User: My target is a bacterial VapC45 PIN-like domain-containing protein, and the binder is a 69-residue minibinder.

Target: MKIVIDECLPKRMTQFFKKDSAYTVPQIGLNGSKDTELLEELDKRGIDVFVTIDGNIEYQQQFINRTFGTVVIISVSNRFNDLLHLKDKILEAVDSVSHGKIEHVF

Starting binder: QMSPAEALSEAVAYYYELAGDDDEDDDIIDKAMSVEYLVEQGELTGEAAREALRKHYRKIMALIARKLQ

Predicted structure:
């Protein structure tokens, strides 16, 4: 499974996942690309799941019908220690989300 | 016995445990993991891959040593 973690999320979140399964956007050379360009590149690379946090309805519409599933974390904080309590729910959502769909985790 | 890529990934994991929320050296970590990603994808191979992985491994171990002092 190839998992990409959005740039605004803590890099330590990659440690929730099996080794060499998860990378952040900067770690795959796509930092600074955040809109349609990022998502098109993720489609090309054949990733399985994109993990991001919050965002309005317009932002989330971009993930519909992509080749990958998207997990959206709903949290007031993006700090690692504040997201740690969601680890099991995030892992479950990553395993279950279908391509072109969104699962919310709170 | 770990491969050079596995050794680098493990060193990064240990660095994250030591650093906690400290992101001072994140660009060094990101560069190391970018090399590991290219190796994992098969885009960097052979002796060039091994040399790059060893170079970044040494950089991460230096960061770890500083945090343990």
């Amino acid at each position: 499974m190839k998992i990409v973690i959005d740039e605004c999320l803590p890099k330590r979140m990659t440690q929730f996942f099996k080794k060499d399964s998860a990378y952040t956007v900067p770690q795959i050379g796509l930092n600074g690309s955040k809109d349609t360009e990022l998502l098109e590149e993720l489609d090309k690379r054949g990733i399985d799941v994109f993990v991001t946090i919050d965002g309005n309805i317009e932002y989330q519409q971009q993930f519909i019908n992509r080749t990958f599933g998207t997990v959206v974390i709903i949290s007031v904080s993006n700090r690692f220690n504040d997201l740690l309590h969601l680890k099991d729910k995030i892992l479950e959502a990553v395993d279950s989300v279908s391509h072109g769909k969104i699962e919310h985790v709170f | 016995q770990m491969s050079p890529a596995e050794a680098l990934s493990e060193a990064v994991a240990y660095y994250y445990e030591l650093a906690g929320d400290d992101d001072e050296d994140d660009d060094i970590i990101d560069k190391a993991m970018s090399v590991e990603y290219l190796v994992e994808q098969g885009e960097l191979t052979g002796e060039a891959a091994r040399e790059a992985l060893r170079k970044h491994y040494r950089k991460i171990m230096a960061l770890i040593a500083r945090k343990l002092q």

How does the binder sit?

Reply: All structures and outcomes here are computational predictions, with nothing measured. The binder's second helix lays M33 and Y37 against target Y23, while D30 and S34 hydrogen-bond to target Q27. From the first helix, Y16 rests on target K11, R12 and Q15. Binder E36 and E40 both lie near target D20, which shares their negative charge.

User: What happens with Y37F and E40D?

Reply: Y37 contacts target Y23 and I28 and hydrogen-bonds to R45, while E40 sits by target D20. The pair is predicted to be strongly beneficial and becomes the best design so far. F37 packs against all three of the tyrosine's partners, and the shorter D40 forms a salt bridge with target K2. Neither E36 nor position 40 now crowds target D20. Less repulsion and better packing may both contribute.

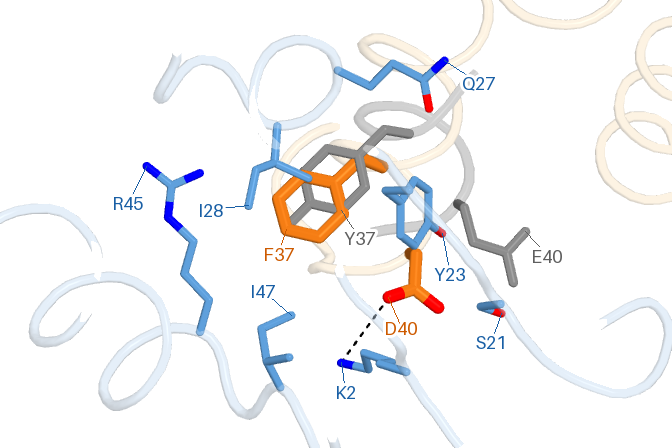
Y37F and E40D near target K2, Y23, I28 and R45, with old side chains gray, new ones orange and target residues blue. Here and below, any dashes link polar atoms that lie close in one sampled model; the discussion ignores those that don't recur across predictions.

User: Building on that, what about D40E and E43Q?

Reply: D40 pairs with target K2, and loop residue E43 has no lasting contact. This variant is predicted to be strongly deleterious. Q43 stays unengaged, while E40 loses the salt bridge and returns beside target D20. The longer side chain probably misplaces the charge.

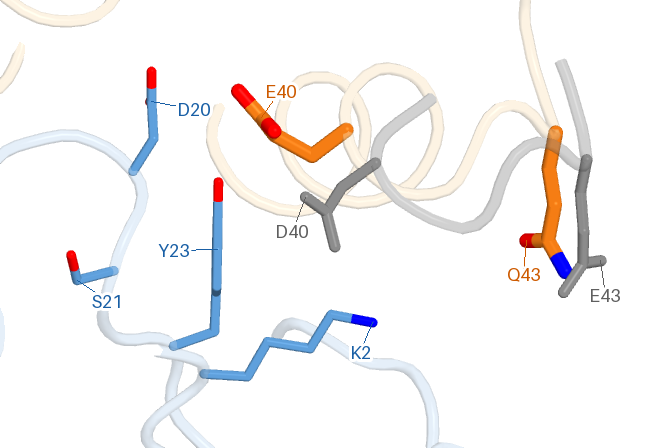
D40E and E43Q, with target K2, D20, S21 and Y23.

User: And G20Q, F37I and D40Q?

Reply: G20 grazes target R12, F37 covers target Y23, I28 and R45, and D40 holds target K2. The predicted effect is strongly deleterious, and no reliable binding arrangement emerges. Removing both the ring and the charge could be responsible, but so could replacing the glycine.

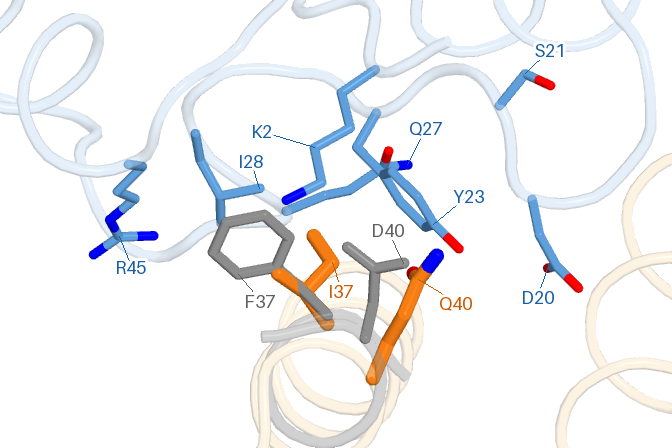
F37I and D40Q, with target K2, Y23, I28 and R45.

User: How do M33R, S34A and F37M fare?

Reply: M33 lies on target Y23 and Q27, S34 bonds to that glutamine's backbone, and F37 spans target Y23, I28 and R45. Together the mutations are predicted to be highly deleterious. R33 adds hydrogen bonds to the target backbone at K19 and A22, but A34 loses its bond and M37 misses target R45. The gains apparently cannot offset the losses.

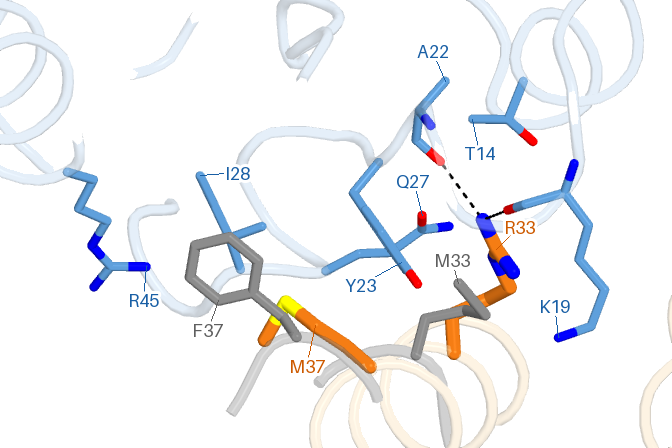
M33R and F37M, with target K19, A22, Y23, Q27, I28 and R45.

User: What about S9A, Y14L and F37Y?

Reply: S9 and Y14 have no steady partners, while F37 rests on target Y23, I28 and R45. The prediction is strongly deleterious. A9 picks up target K19, L14 stays unengaged, and Y37 trades packing on target R45 for a hydrogen bond. That site may prefer a plain ring, though the other mutations cloud the comparison.

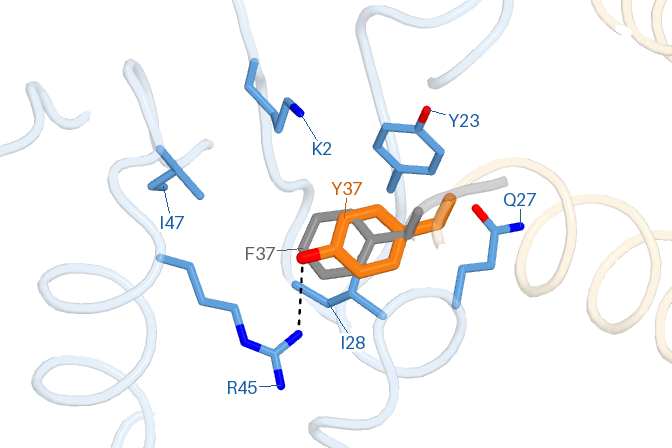
F37Y, with target Y23, I28 and R45.

User: And A13N, Y16Q and G20M?

Reply: A13 and G20 brush target Q15 and R12, respectively, and Y16 packs against target K11, R12 and Q15. This combination is predicted to be very deleterious, leaving the binder's placement uncertain. Losing the broad tyrosine ring is one plausible cause, and enlarging two small neighbors is another.

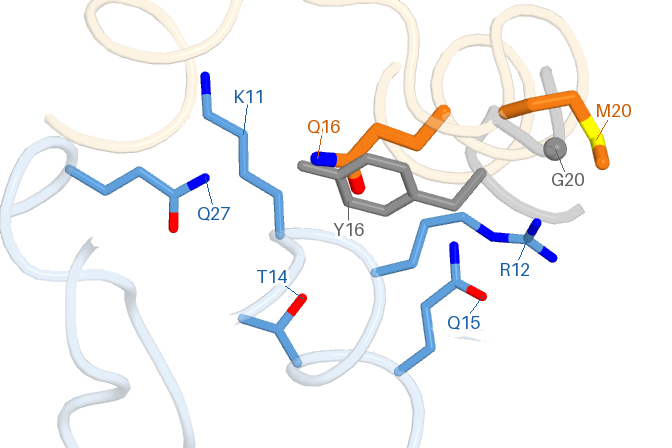
Y16Q and G20M, with target K11, R12 and Q15.

User: What do D30N, F37Y and Q41I do?

Reply: D30 forms a salt bridge with target K11 and a hydrogen bond with Q27. F37 packs on target Y23, I28 and R45, and Q41 bonds to that arginine's backbone. The set is predicted to be deleterious. Uncharged N30 keeps only target Q27, I41 cannot hydrogen-bond through its side chain, and Y37 again swaps packing for a bond to target R45. Any of these could cost something.

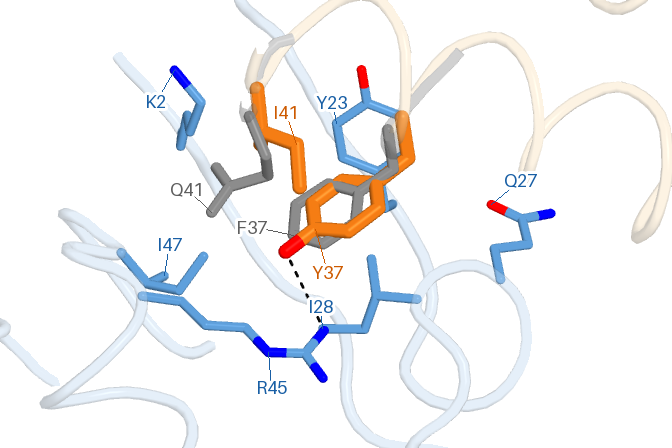
F37Y and Q41I, with target K2, Y23, I28 and R45.

User: How about D40F and Q41L?

Reply: D40 pairs with target K2, and Q41 bonds to the backbone of target R45. Replacing them is predicted to be strongly deleterious. F40 leans on target K2 and S21, while L41 only skims target K2 and R45. Hydrophobic bulk seems a poor substitute for polar bonds at this edge.

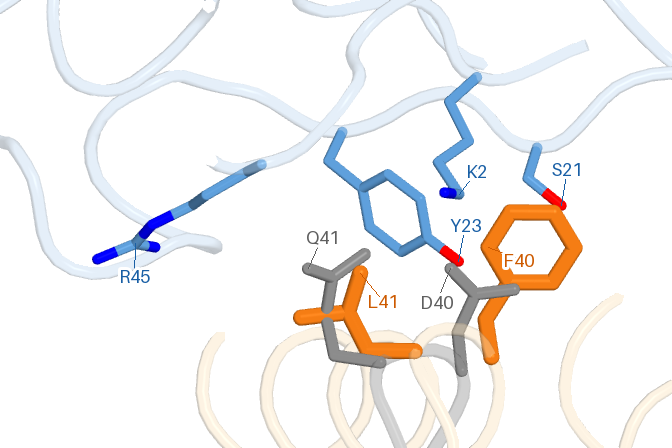
D40F and Q41L, with target K2, S21, Y23 and R45.

User: And S9R, D22S and E36R?

Reply: S9 and D22 lack stable contacts, while E36 packs against and hydrogen-bonds to target Y23. These mutations are predicted to be beneficial, making this the best design so far. R9 lightly touches target T14, Q15, F17 and K18, R36 stays on target Y23, and S22 remains free. D40 exchanges its salt bridge for hydrogen bonds to target S21 and Y23, and Q41 gains one to target K2. Removing negative charge near target D20 may help, though no mutation is isolated.

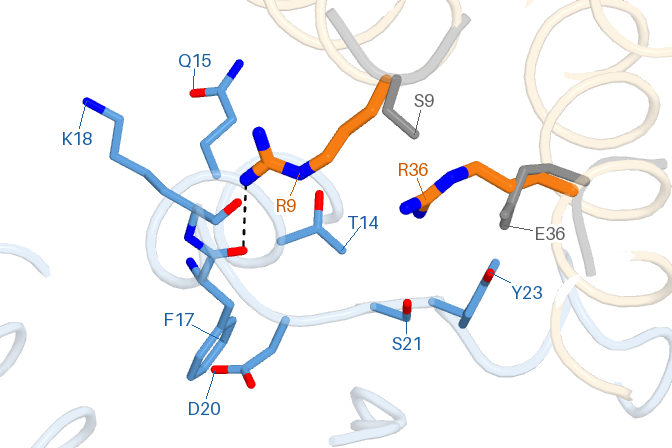
E36R and S9R, with target Q15, F17, K18, D20 and Y23.

User: From there, what about Y16T, I29T and S34Q?

Reply: Y16 covers target K11, R12 and Q15 and now bonds to Q27. I29 grazes that glutamine, and S34 bonds to its backbone. A strongly deleterious effect is predicted. Q34 gains contacts along target P26 to G29, and T29 brushes target K11, but T16 keeps only target K11 and R12. Binder D30 also loses target Q27. Threonine may be too small to support this patch.

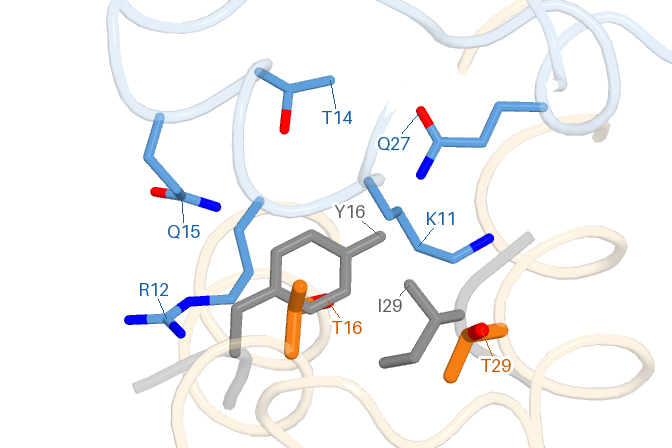
Y16T and I29T, with target K11, R12, Q15 and Q27.

User: What happens with D30V and D40Y?

Reply: D30 engages target K11 and Q27, and D40 bonds to target S21 and Y23. The pair is predicted to be highly deleterious. The binder docks differently, with V30 on target S77 and R79 and Y40 on target G55 and N56. The two aspartates probably help fix the original orientation.

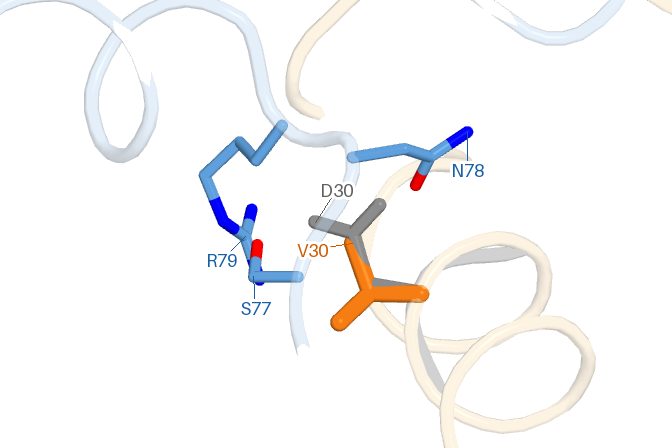
D30V, with the earlier binder overlaid on the variant, beside target S77, N78 and R79.

User: And Y16H, G20Q and I29Y?

Reply: Y16 contacts target K11, R12, Q15 and Q27, while G20 and I29 skim target R12 and Q27, respectively. The variant is predicted to be strongly deleterious and has no dependable docking position. Histidine may not match tyrosine's reach, or the two bulkier residues may crowd the interface.

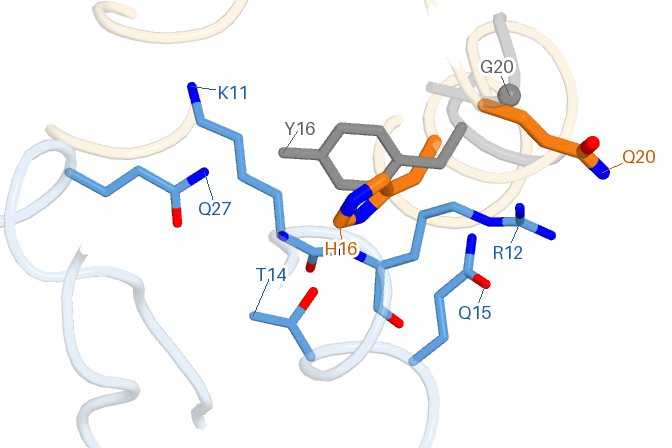
Y16H and G20Q, overlaid on the earlier design's pose, with target K11, R12, Q15 and Q27.

User: What about A19Q and M61Q?

Reply: Neither A19 in the first helix nor M61 in the third holds a target contact. The mutations are predicted to be neutral and are not carried forward. Neither glutamine finds a partner, which likely explains the indifference.

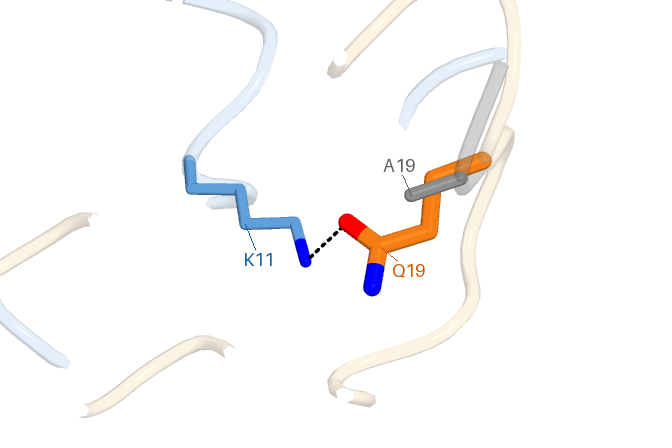
A19Q, with target K11.

User: And D25Y and D27R?

Reply: Binder D25, in a loop, and D27, in the second helix, have no steady target partners. Here the prediction is neutral, so the best design so far stands. Both replacements stay unengaged, and although S34 loses its bond to target Q27, that appears tolerable.

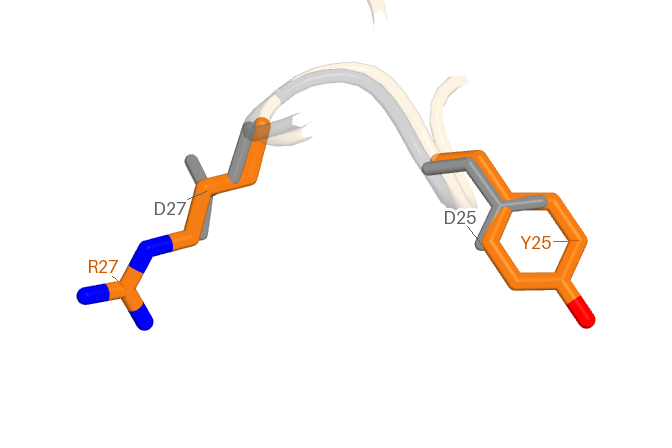
D25Y and D27R, with no target residue close enough to draw.

User: How do R9Q and R36K fare?

Reply: R9 brushes the target around Q15 and F17, and R36 lies on target Y23. The swap is predicted to be neutral and is not kept. Q9 bonds to the backbone of target D20, and K36 to target S21 and Y23, while S34 loses its bond. Arginine itself seems unnecessary when other long polar side chains stand in.

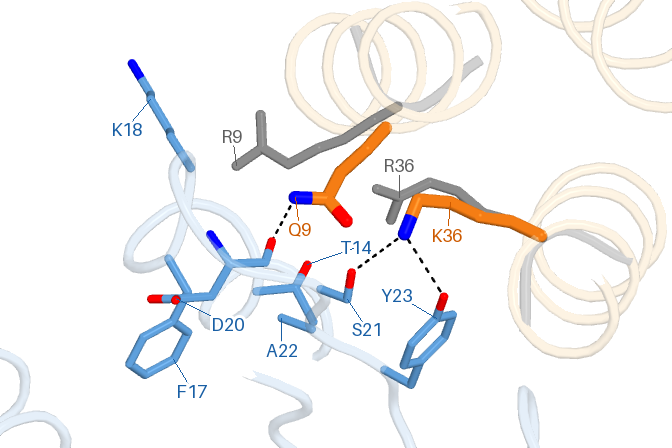
R9Q and R36K, with target F17, D20, S21 and Y23.

User: What about E17R, I29L and D40N?

Reply: E17 has no lasting contact, I29 grazes target Q27, and D40 bonds to target S21 and Y23. These are predicted to be strongly deleterious, with no trustworthy arrangement of the complex. Asparagine is similar in size to aspartate, so the lost charge may matter. R17 might also repel nearby target R12.

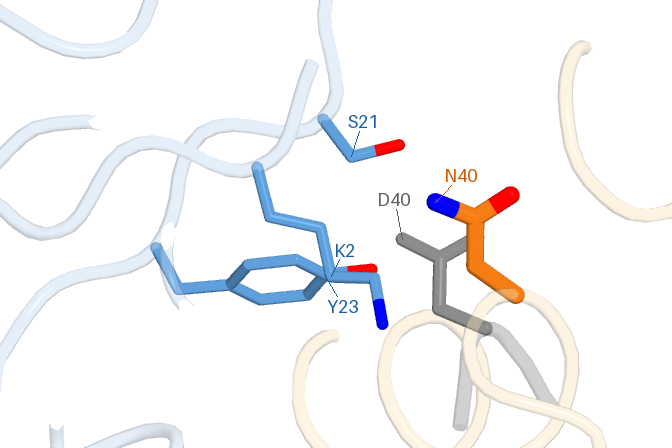
D40N, overlaid on the earlier design's pose, with target K2, S21 and Y23.

User: And Y15A, S34H and L63V?

Reply: Y15 and L63 make no steady target contacts, and S34 bonds to the backbone of target Q27. The variant is predicted to be beneficial and becomes the best design so far. H34 keeps that bond and adds packing on target Q27 and I28, although Y16 loses target Q15 and F37 loses target I47. The histidine ring is the likeliest contributor, but A15 and V63 could act indirectly.

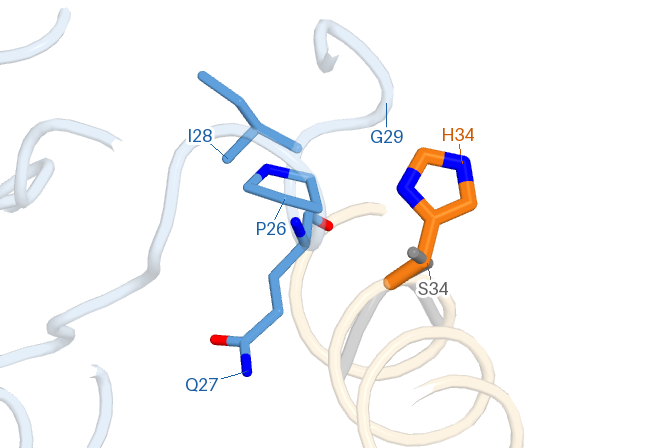
S34H, with target P26, Q27, I28 and G29.

User: Which design is best overall, and what does this target want?

Reply: That last variant is best, with a confidently modelled interface and a large predicted improvement over the start. It carries S9R, Y15A, D22S, S34H, E36R, Y37F, E40D and L63V.

Final binder: QMSPAEALREAVAYAYELAGDSDEDDDIIDKAMHVRFLVDQGELTGEAAREALRKHYRKIMAVIARKLQ

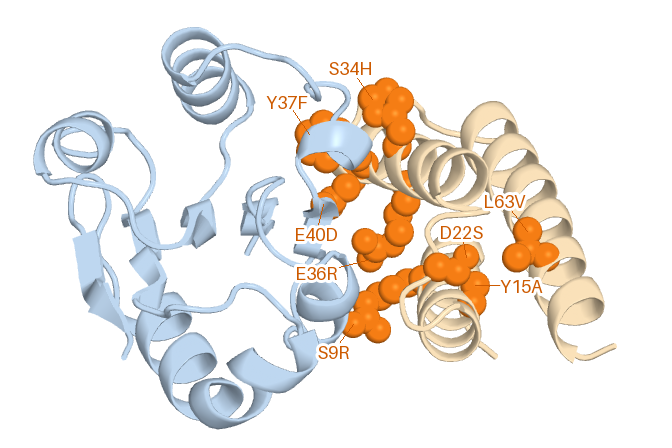
The final complex, with the target pale blue, the binder pale orange and side chains that differ from the start as orange spheres.

The predictions favor a second helix that packs over target Y23, Q27 and I28 using M33, H34 and a plain aromatic ring at 37. Polar residues flank that patch: D30 bonds to target Q27, a short acidic D40 to target S21 and Y23, and Q41 to target K2 and the R45 backbone. Binder Y16 and D26 cover target K11, with the large tyrosine also reaching target R12 and Q27. Positions 9 and 36 accept long polar side chains, with arginine or lysine at 36.

The predictions disfavor glutamate near target D20, hydrophobic replacements at 30, 40 or 41, and smaller side chains at 16. Variants that enlarge G20 also fare poorly, though always alongside other changes. Since the mutations come in groups, these preferences are inferences, and extra contacts alone do not guarantee a better prediction.